The target is an antitoxin SocA-like Panacea domain-containing protein.

Target sequence: MSGYDALNVSNNILERSFRENTPVSPMKLQKILYFAAAEYAKATGRPLLDGNFEAWQYGPVLRSVYSEFKGYGARPITSYSTDARGVASIIREDQDPALATVLDKVWRGTKGRSAVELSRDTHAPGSAWSSAYRRGGNSRIDFDDMRSDESYVPLLGFNA

Starting minibinder: NVTIRERGLPDEVLDEIAELFLPGRVERDGDETTITLEVDFDDRHDVRLLAAVLERIAAARRAR

Co-folded model of the target and the binder:
């Protein structure tokens, strides 16, 4: 029951960013990925991403995605992630309509927000982030807690 | 770990430092901020990001 390669899903988000000329920094990408993973889990009961989010001080982080894009710092990401051969890959959204729906919804709710604003949205009371953060040591966010996390939903406008 | 203690840092400066996205922790005690960063000195990206943090703090000092 593993999900998609998180770097490939990152490329699906970056495609939207590049197409719409709407910047996404490394920190913002992590928050978008978290909300997408949480919404996909609600819609399908299955994990979106291969790997686990950790609860850092400024919100959920996937380490593989962190390592890939950290060189940008606070700057917008300007290139896709590529494999060892230099090939960029995306997930075929036409073959997973739930993924397409989730990514479009999350992108619409997040694209106009700053990385810091989105970080605060992951910290809302009762969030899956808060449960893991209290355990310390960059603890893993449990899948069931993420799936059940409704704390960010009104903040991103999903209840309309 | 690299530890920085600085007084009088505005919240805006702390947000900018957070967005540089080095792993670590920022703690406030009154006017004093303690920034602890996990830096791998063999990783050129970590070293460059640490330098960016230090530069931002230096700029904040000059604005006072």
């Amino acid at each position: 029951m593993s999900g998609y390669d998180a770097l490939n899903v990152s490329n699906n988000i970056l495609e939207r960013s590049f197409r719409e000329n709407t910047p996404v920094s490394p920190m913002k990408l992590q928050k978008i990925l978290y909300f997408a993973a949480a919404e996909y889990a609600k819609a399908t009961g299955r994990p979106l991403l291969d790997g686990n989010f950790e609860a850092w001080q400024y919100g959920p982080v996937l380490r593989s995605v962190y390592s890939e894009f950290k060189g940008y710092g606070a700057r917008p990401i300007t290139s896709y992630s590529t494999d060892a051969r230099g090939v960029a890959s995306i997930i075929r959204e036409d073959q997973d309509p739930a993924l397409a729906t989730v990514l479009d919804k999350v992108w619409r709710g997040t694209k106009g927000r700053s990385a810091v604003e989105l970080s605060r949205d992951t910290h809302a009371p009762g969030s899956a982030w808060s449960s893991a953060y209290r355990r310390g040591g960059n603890s893993r966010i449990d899948f069931d807690d993420m799936r059940s996390d409704e704390s960010y939903v009104p903040l991103l406008g999903f209840n309309a | 770990n690299v530890t920085i203690r600085e007084r009088g840092l505005p919240d805006e400066v702390l947000d900018e430092i957070a967005e540089l996205f080095l792993p670590g922790r920022v703690e406030r005690d009154g006017d004093e901020t303690t920034i602890t960063l996990e830096v791998d000195f063999d990783d050129r990206h970590d070293v460059r990001l640490l330098a960016a943090v230090l530069e931002r703090i230096a700029a904040a000092r000059r604005a006072r």

All structures and binding changes here are computed predictions, not measurements.

## Mutant 1

D46T replaces the binder's Asp46, a second-helix residue that forms a salt bridge with the target's Lys70. The edit appears highly detrimental to predicted binding. Thr46 makes no steady contact, and the binder's His45 and Arg48 lose their hold on target Lys70 and Gly71. The charge pair probably anchors this helix.

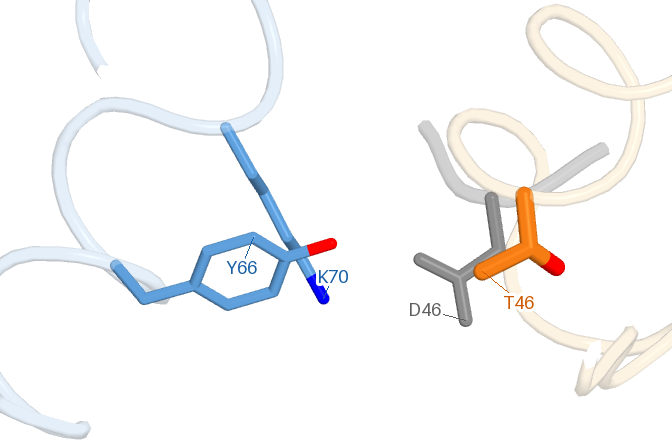
D46T near Tyr66 and Lys70, with the old side chain gray, the new one orange and target residues blue. Each close-up shows one of several predicted models, with close polar atoms joined by dashes; some don't hold up in repeat predictions, and the text doesn't count them.

## Mutant 2

D15N changes the first helix, where Asp15 touches target Val116 and pairs with target Arg120; R25L removes a second-strand hydrogen bond to target Tyr133. Swapping in both is expected to leave a much weaker binder. Asn15 keeps only the packing, and Leu25 merely grazes the target. Either lost polar interaction could be responsible.

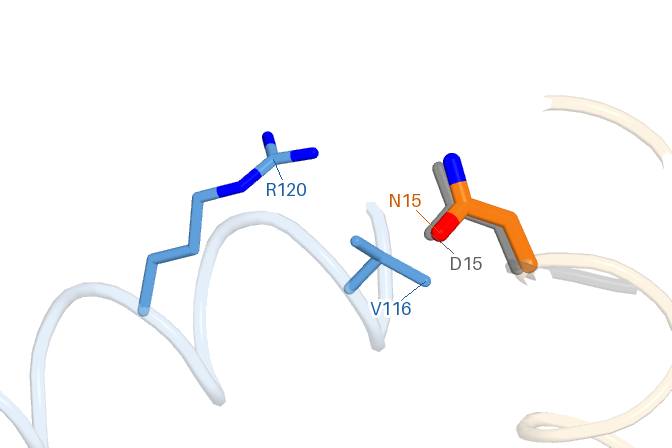
D15N beside target Val116 and Arg120.

## Mutant 3

H45D and A51G alter the second helix, where His45 rests on target Lys70 and Gly71 and Ala51 has no steady contact. Relative to the parent sequence, predicted binding improves, and both edits are kept. Asp45 retains the same contacts, while Gly51 adds none. Extra negative charge may suit the lysine, though neither edit is tested alone.

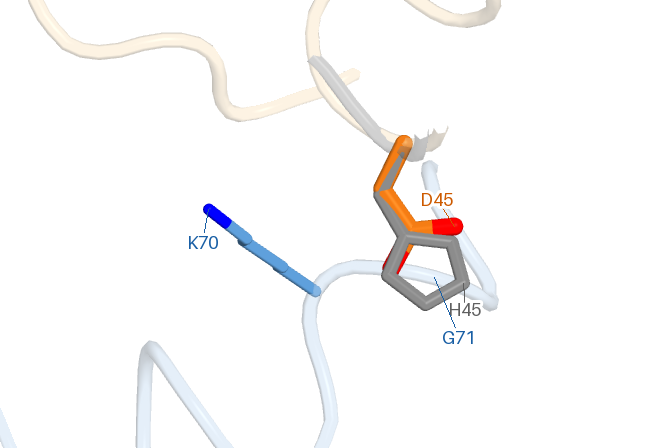
H45D beside target Lys70 and Gly71.

## Mutant 4

G24L adds a side chain to the second strand, where Gly24 only brushes target Gln57. Carrying it, the binder is predicted to attach more firmly, so this becomes the parent sequence. Leu24 packs on target Tyr58, plausibly burying aromatic surface that glycine cannot cover. Nearby contacts shift too: the binder's Asp15 hydrogen-bonds to that tyrosine, and its Glu19 to target Ser25.

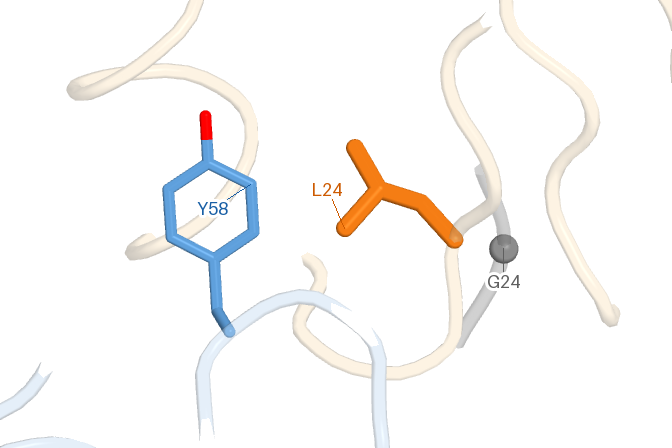
G24L beside target Tyr58.

## Mutant 5

T3V and E12S change residues without steady target contacts. L22P replaces a loop leucine that touches target Met27, Trp56, Val61 and Tyr66 and makes a backbone hydrogen bond to Tyr66. This form grips about as tightly in the prediction, and the parent sequence stays. Pro22 loses Val61 and the hydrogen bond, but its remaining packing apparently suffices.

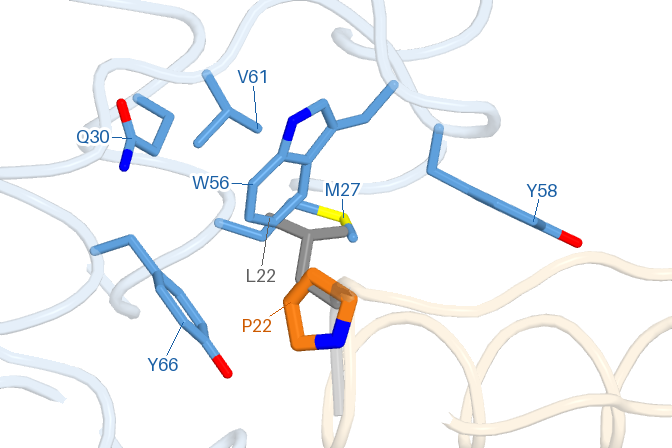
L22P among target Met27, Trp56, Val61 and Tyr66.

## Mutant 6

L20S shortens a first-helix residue that lies against target Ala74. The change seems to hurt modelled binding badly. Ser20 scarcely reaches target Gly73 and Ala74, and the binder's Asp15 and Leu22 lose contacts as well. Serine may be too small to keep this end of the helix seated.

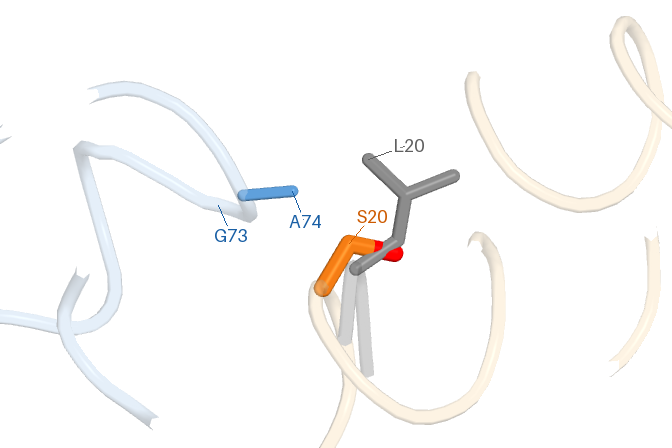
L20S near target Gly73 and Ala74.

## Mutant 7

A18F and L24T replace two binder residues that both pack on target Tyr58. The pair appears strongly detrimental to predicted binding. Phe18 touches target Gln57 and Tyr58, while Thr24 shifts to target Trp56. The new ring may crowd the tyrosine, or threonine may cover too little; the effects cannot be separated.

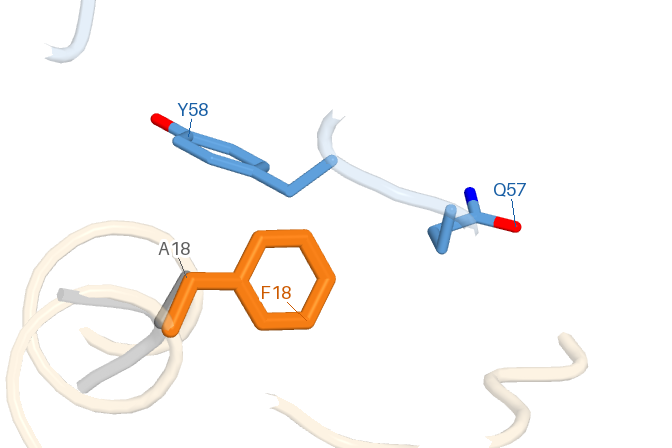
A18F beside target Gln57 and Tyr58.

## Mutant 8

L22P now comes alone, replacing the leucine that contacts target Met27, Trp56, Val61 and Tyr66. Swapping it in should leave an equally good binder, by prediction, and it is not kept. Pro22 holds only Trp56 and Tyr66. Proline has no backbone NH to donate, but the lost hydrogen bond seems dispensable.

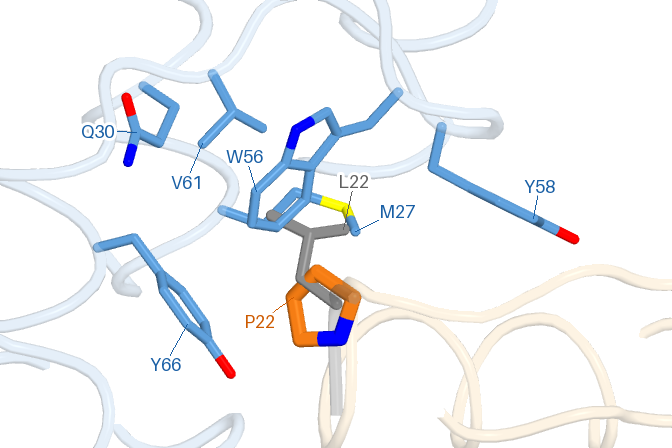
L22P among target Met27, Trp56, Val61 and Tyr66.

## Mutant 9

F21M and R25T change residues now making only glancing contact: loop Phe21 with target Tyr66, and Arg25 with target Gln57 and Tyr133. Predicted binding deteriorates sharply. Met21 packs on target Met27 and Tyr66 and Thr25 barely reaches Gln57, while the binder's Leu22 loses most of its packing. The old residues may support the loop's shape.

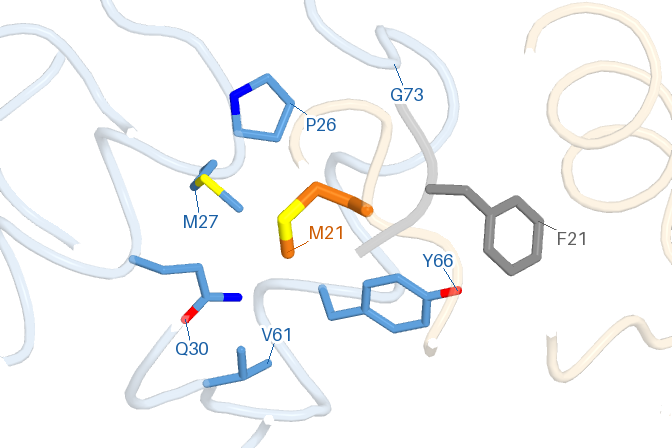
F21M near target Met27, Val61 and Tyr66.

## Mutant 10

T3V alone alters a first-strand residue with no steady target contact. Carrying it, the binder is expected to attach with about equal firmness, and the parent sequence stands. Val3 is also off the interface, which probably explains the indifference.

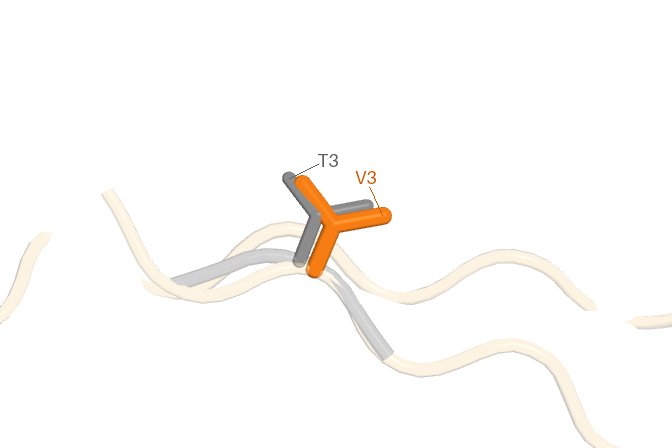
T3V, with no target residue close enough to draw.

## Mutant 11

A18Y, P23W and D45Y put aromatic rings at three binder positions. Ala18 touches target Tyr58, loop Pro23 touches target Trp56 and Tyr66, and Asp45 touches target Lys70 and Gly71. This form is predicted to grip far less tightly. No reliable bound arrangement emerges, so new contacts cannot be read; crowding is only a guess.

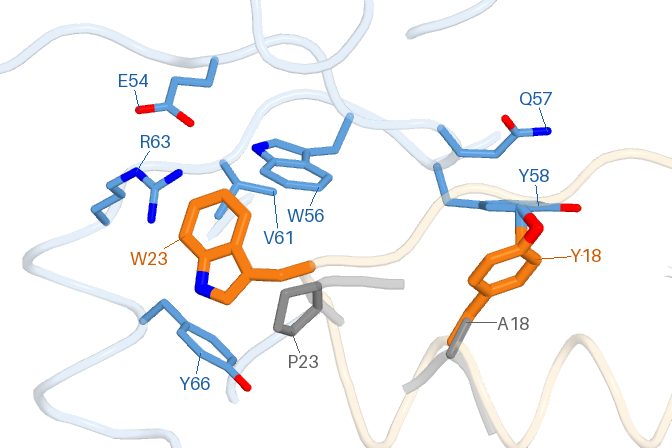
P23W and A18Y near target Trp56, Gln57, Tyr58 and Tyr66.

## Mutant 12

L20Q, L22I and P23K replace the binder's Leu20, against target Ala74, and its Leu22 and Pro23, whose contacts include target Trp56 and Tyr66. Together they seem to do little to predicted binding and are dropped. Ile22 and Lys23 keep those aromatic contacts, although the lysine sits near the like-charged target Arg63. Gln20 only skims Ala74, so serine's earlier cost may reflect its shortness more than its polarity.

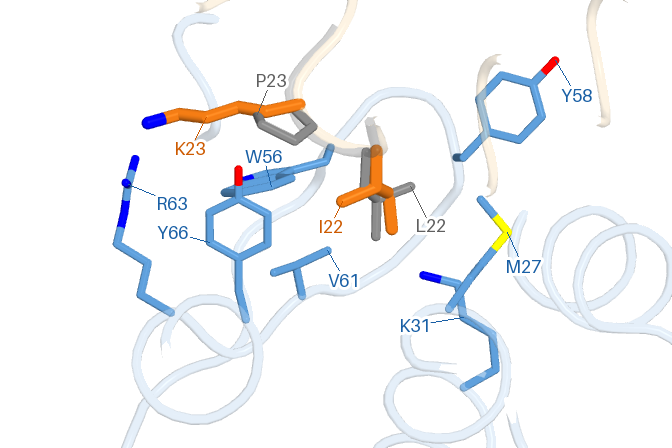
L22I and P23K near target Met27, Trp56, Arg63 and Tyr66.

## Mutant 13

E16A changes a residue without steady contacts, and E19M replaces a glutamate that hydrogen-bonds to target Ser25 and touches target Met27 and Ala74. L22P again removes the leucine lying across target Trp56, Tyr66 and their neighbors. The combination appears beneficial to predicted binding and becomes the parent sequence.

Met19 spans target Met27, Ala74 and Val116, a nonpolar patch that plausibly suits it better than glutamate. Pro22 keeps Trp56 and Tyr66, but the loop resettles: the binder's Pro23 and Leu24 now make backbone hydrogen bonds with target Gln57 and pack on target Tyr58 and Trp56, respectively. L22P was neutral alone, which points to the helix edits or the combination.

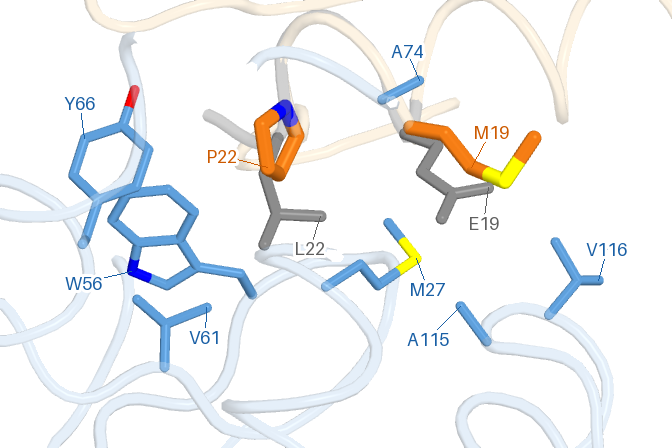
L22P and E19M near target Met27, Trp56, Tyr66, Ala74 and Val116.

## Mutant 14

L24M replaces the leucine that packs on target Trp56 and pairs its backbone with target Gln57. Swapping it in is predicted to leave a weaker binder. Met24 only grazes Gln57, and the binder's Pro23 loses its backbone bond too. Leucine's shape seems to matter beyond its hydrophobicity.

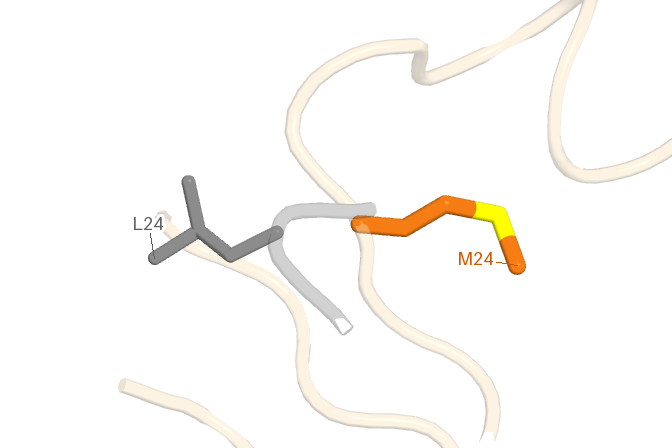
L24M, with the old binder laid onto the new pose and no target residue close enough to draw.

## Mutant 15

L14A trims a first-helix residue that brushes target Tyr58, and L24I alters the leucine against target Trp56 and Gln57. Relative to the parent sequence, computed binding deteriorates. Ala14 still brushes Tyr58, while Ile24 keeps leucine's contacts and adds target Gly137 and Asn138. The contacts do not readily explain the decline, and either edit could cause it.

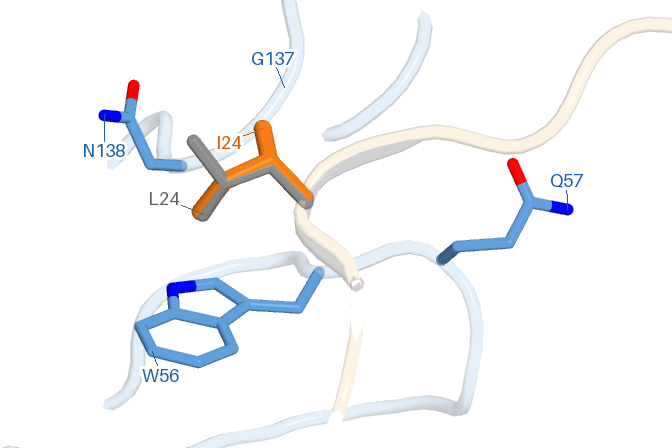
L24I among target Trp56, Gln57, Gly137 and Asn138.

## Mutant 16

P23D replaces the loop proline that packs on target Tyr58 and bonds to the backbone of target Gln57. Carrying it, the binder is expected to attach far less firmly. Asp23 touches target Trp56 and Tyr66 and forms a salt bridge with target Arg63, which the binder's Glu38 loses. Binder positions 23 and 24 both lose their backbone pairing. Since lysine was tolerated in an earlier parent sequence, the cost may come from aspartate drawing the loop out of its newer arrangement.

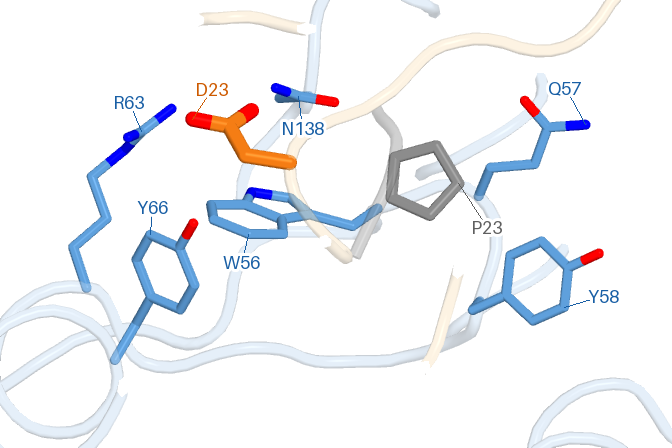
P23D near target Trp56, Gln57, Tyr58, Arg63 and Tyr66.

## Mutant 17

D46E lengthens the binder's acid that pairs with target Lys70. This form is predicted to grip about as tightly, and the parent sequence stays. Glu46 keeps the salt bridge and also packs on the lysine. Set beside D46T, this suggests that charge matters more than length.

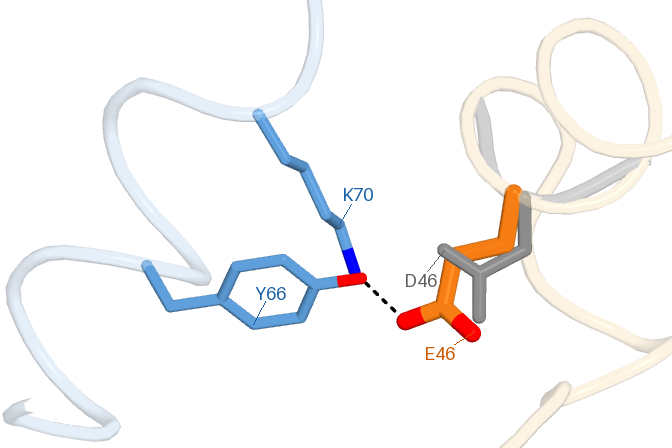
D46E beside target Tyr66 and Lys70.

## Mutant 18

M19G removes the side chain covering target Met27, Ala74 and Val116, and R25T shortens one skimming target Gln57, Tyr133 and Gly137. The changes seem to hurt predicted binding greatly. Gly19 and Thr25 hardly touch the target, and the binder's Pro23 loses its backbone bond. Uncovering the nonpolar patch is a plausible cause, but R25T also featured in an earlier large drop.

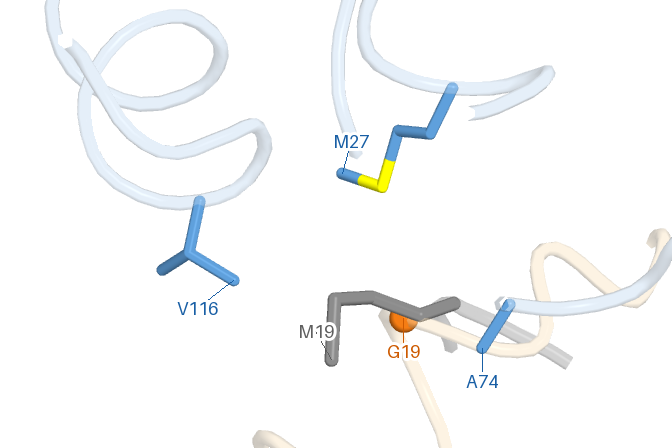
M19G near target Met27, Ala74 and Val116.

## Mutant 19

A16E, M19E and L24G restore three starting residues. Ala16 has no steady contact, Met19 covers the target's nonpolar patch, and Leu24 holds target Trp56 and Gln57. The reversal appears highly detrimental to predicted binding. Glu16 makes no steady contact, Glu19 regains target Ser25 but misses Val116, and Gly24 barely meets Gln57. Lost nonpolar packing and backbone pairing probably both contribute.

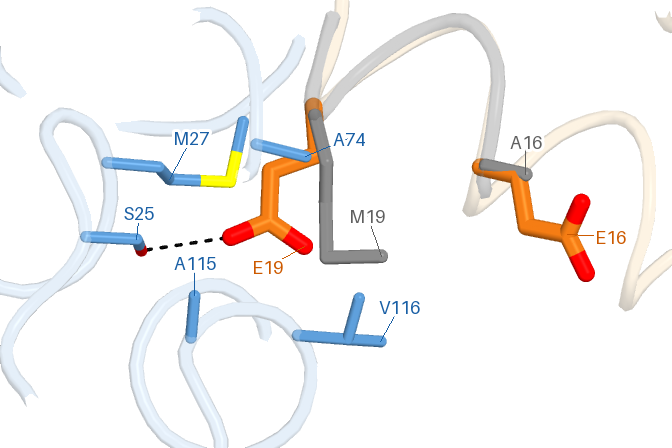
M19E and A16E near target Ser25, Met27, Ala74 and Val116.

## What the target wants

The best design is mutant 13, carrying E16A, E19M, L22P, G24L, H45D and A51G. It has a confidently modelled interface and is predicted to bind far better than the start.

Final sequence: NVTIRERGLPDEVLDAIAMLFPPLRVERDGDETTITLEVDFDDRDDVRLLGAVLERIAAARRAR

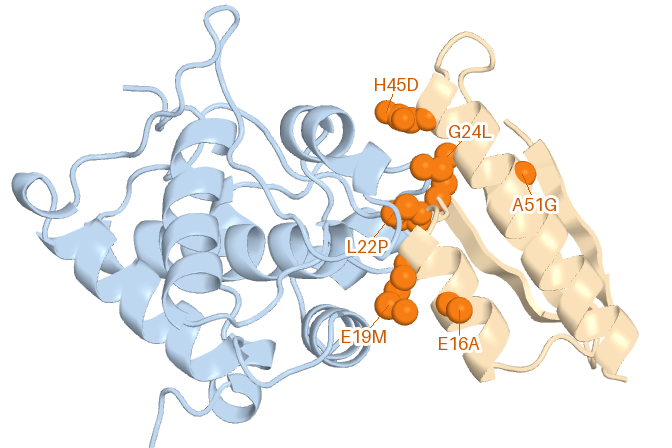
The final complex, with the target pale blue, the binder pale orange and changed side chains as orange spheres.

The predictions favor an acid at binder position 46, either aspartate or glutamate, facing target Lys70, with the binder's Asp43 and Asp45 alongside. On the first helix, they favor methionine at 19 over target Met27, Ala74 and Val116, and a side chain longer than serine at 20.

Around target Trp56, Gln57, Tyr58 and Tyr66, they favor proline, leucine or isoleucine at binder position 22, followed by Pro23 and Leu24, whose backbones pair with Gln57. The binder's Asp15, Ala18, Phe21 and Arg25 are prudent to keep, although each was changed only alongside other edits.

The predictions argue against threonine at 46, serine at 20, aspartate at 23, glycine or methionine at 24 and, less certainly, aromatic bulk at 18. They also discourage adding a salt bridge or extra packing at the expense of the loop's backbone pairing with the target.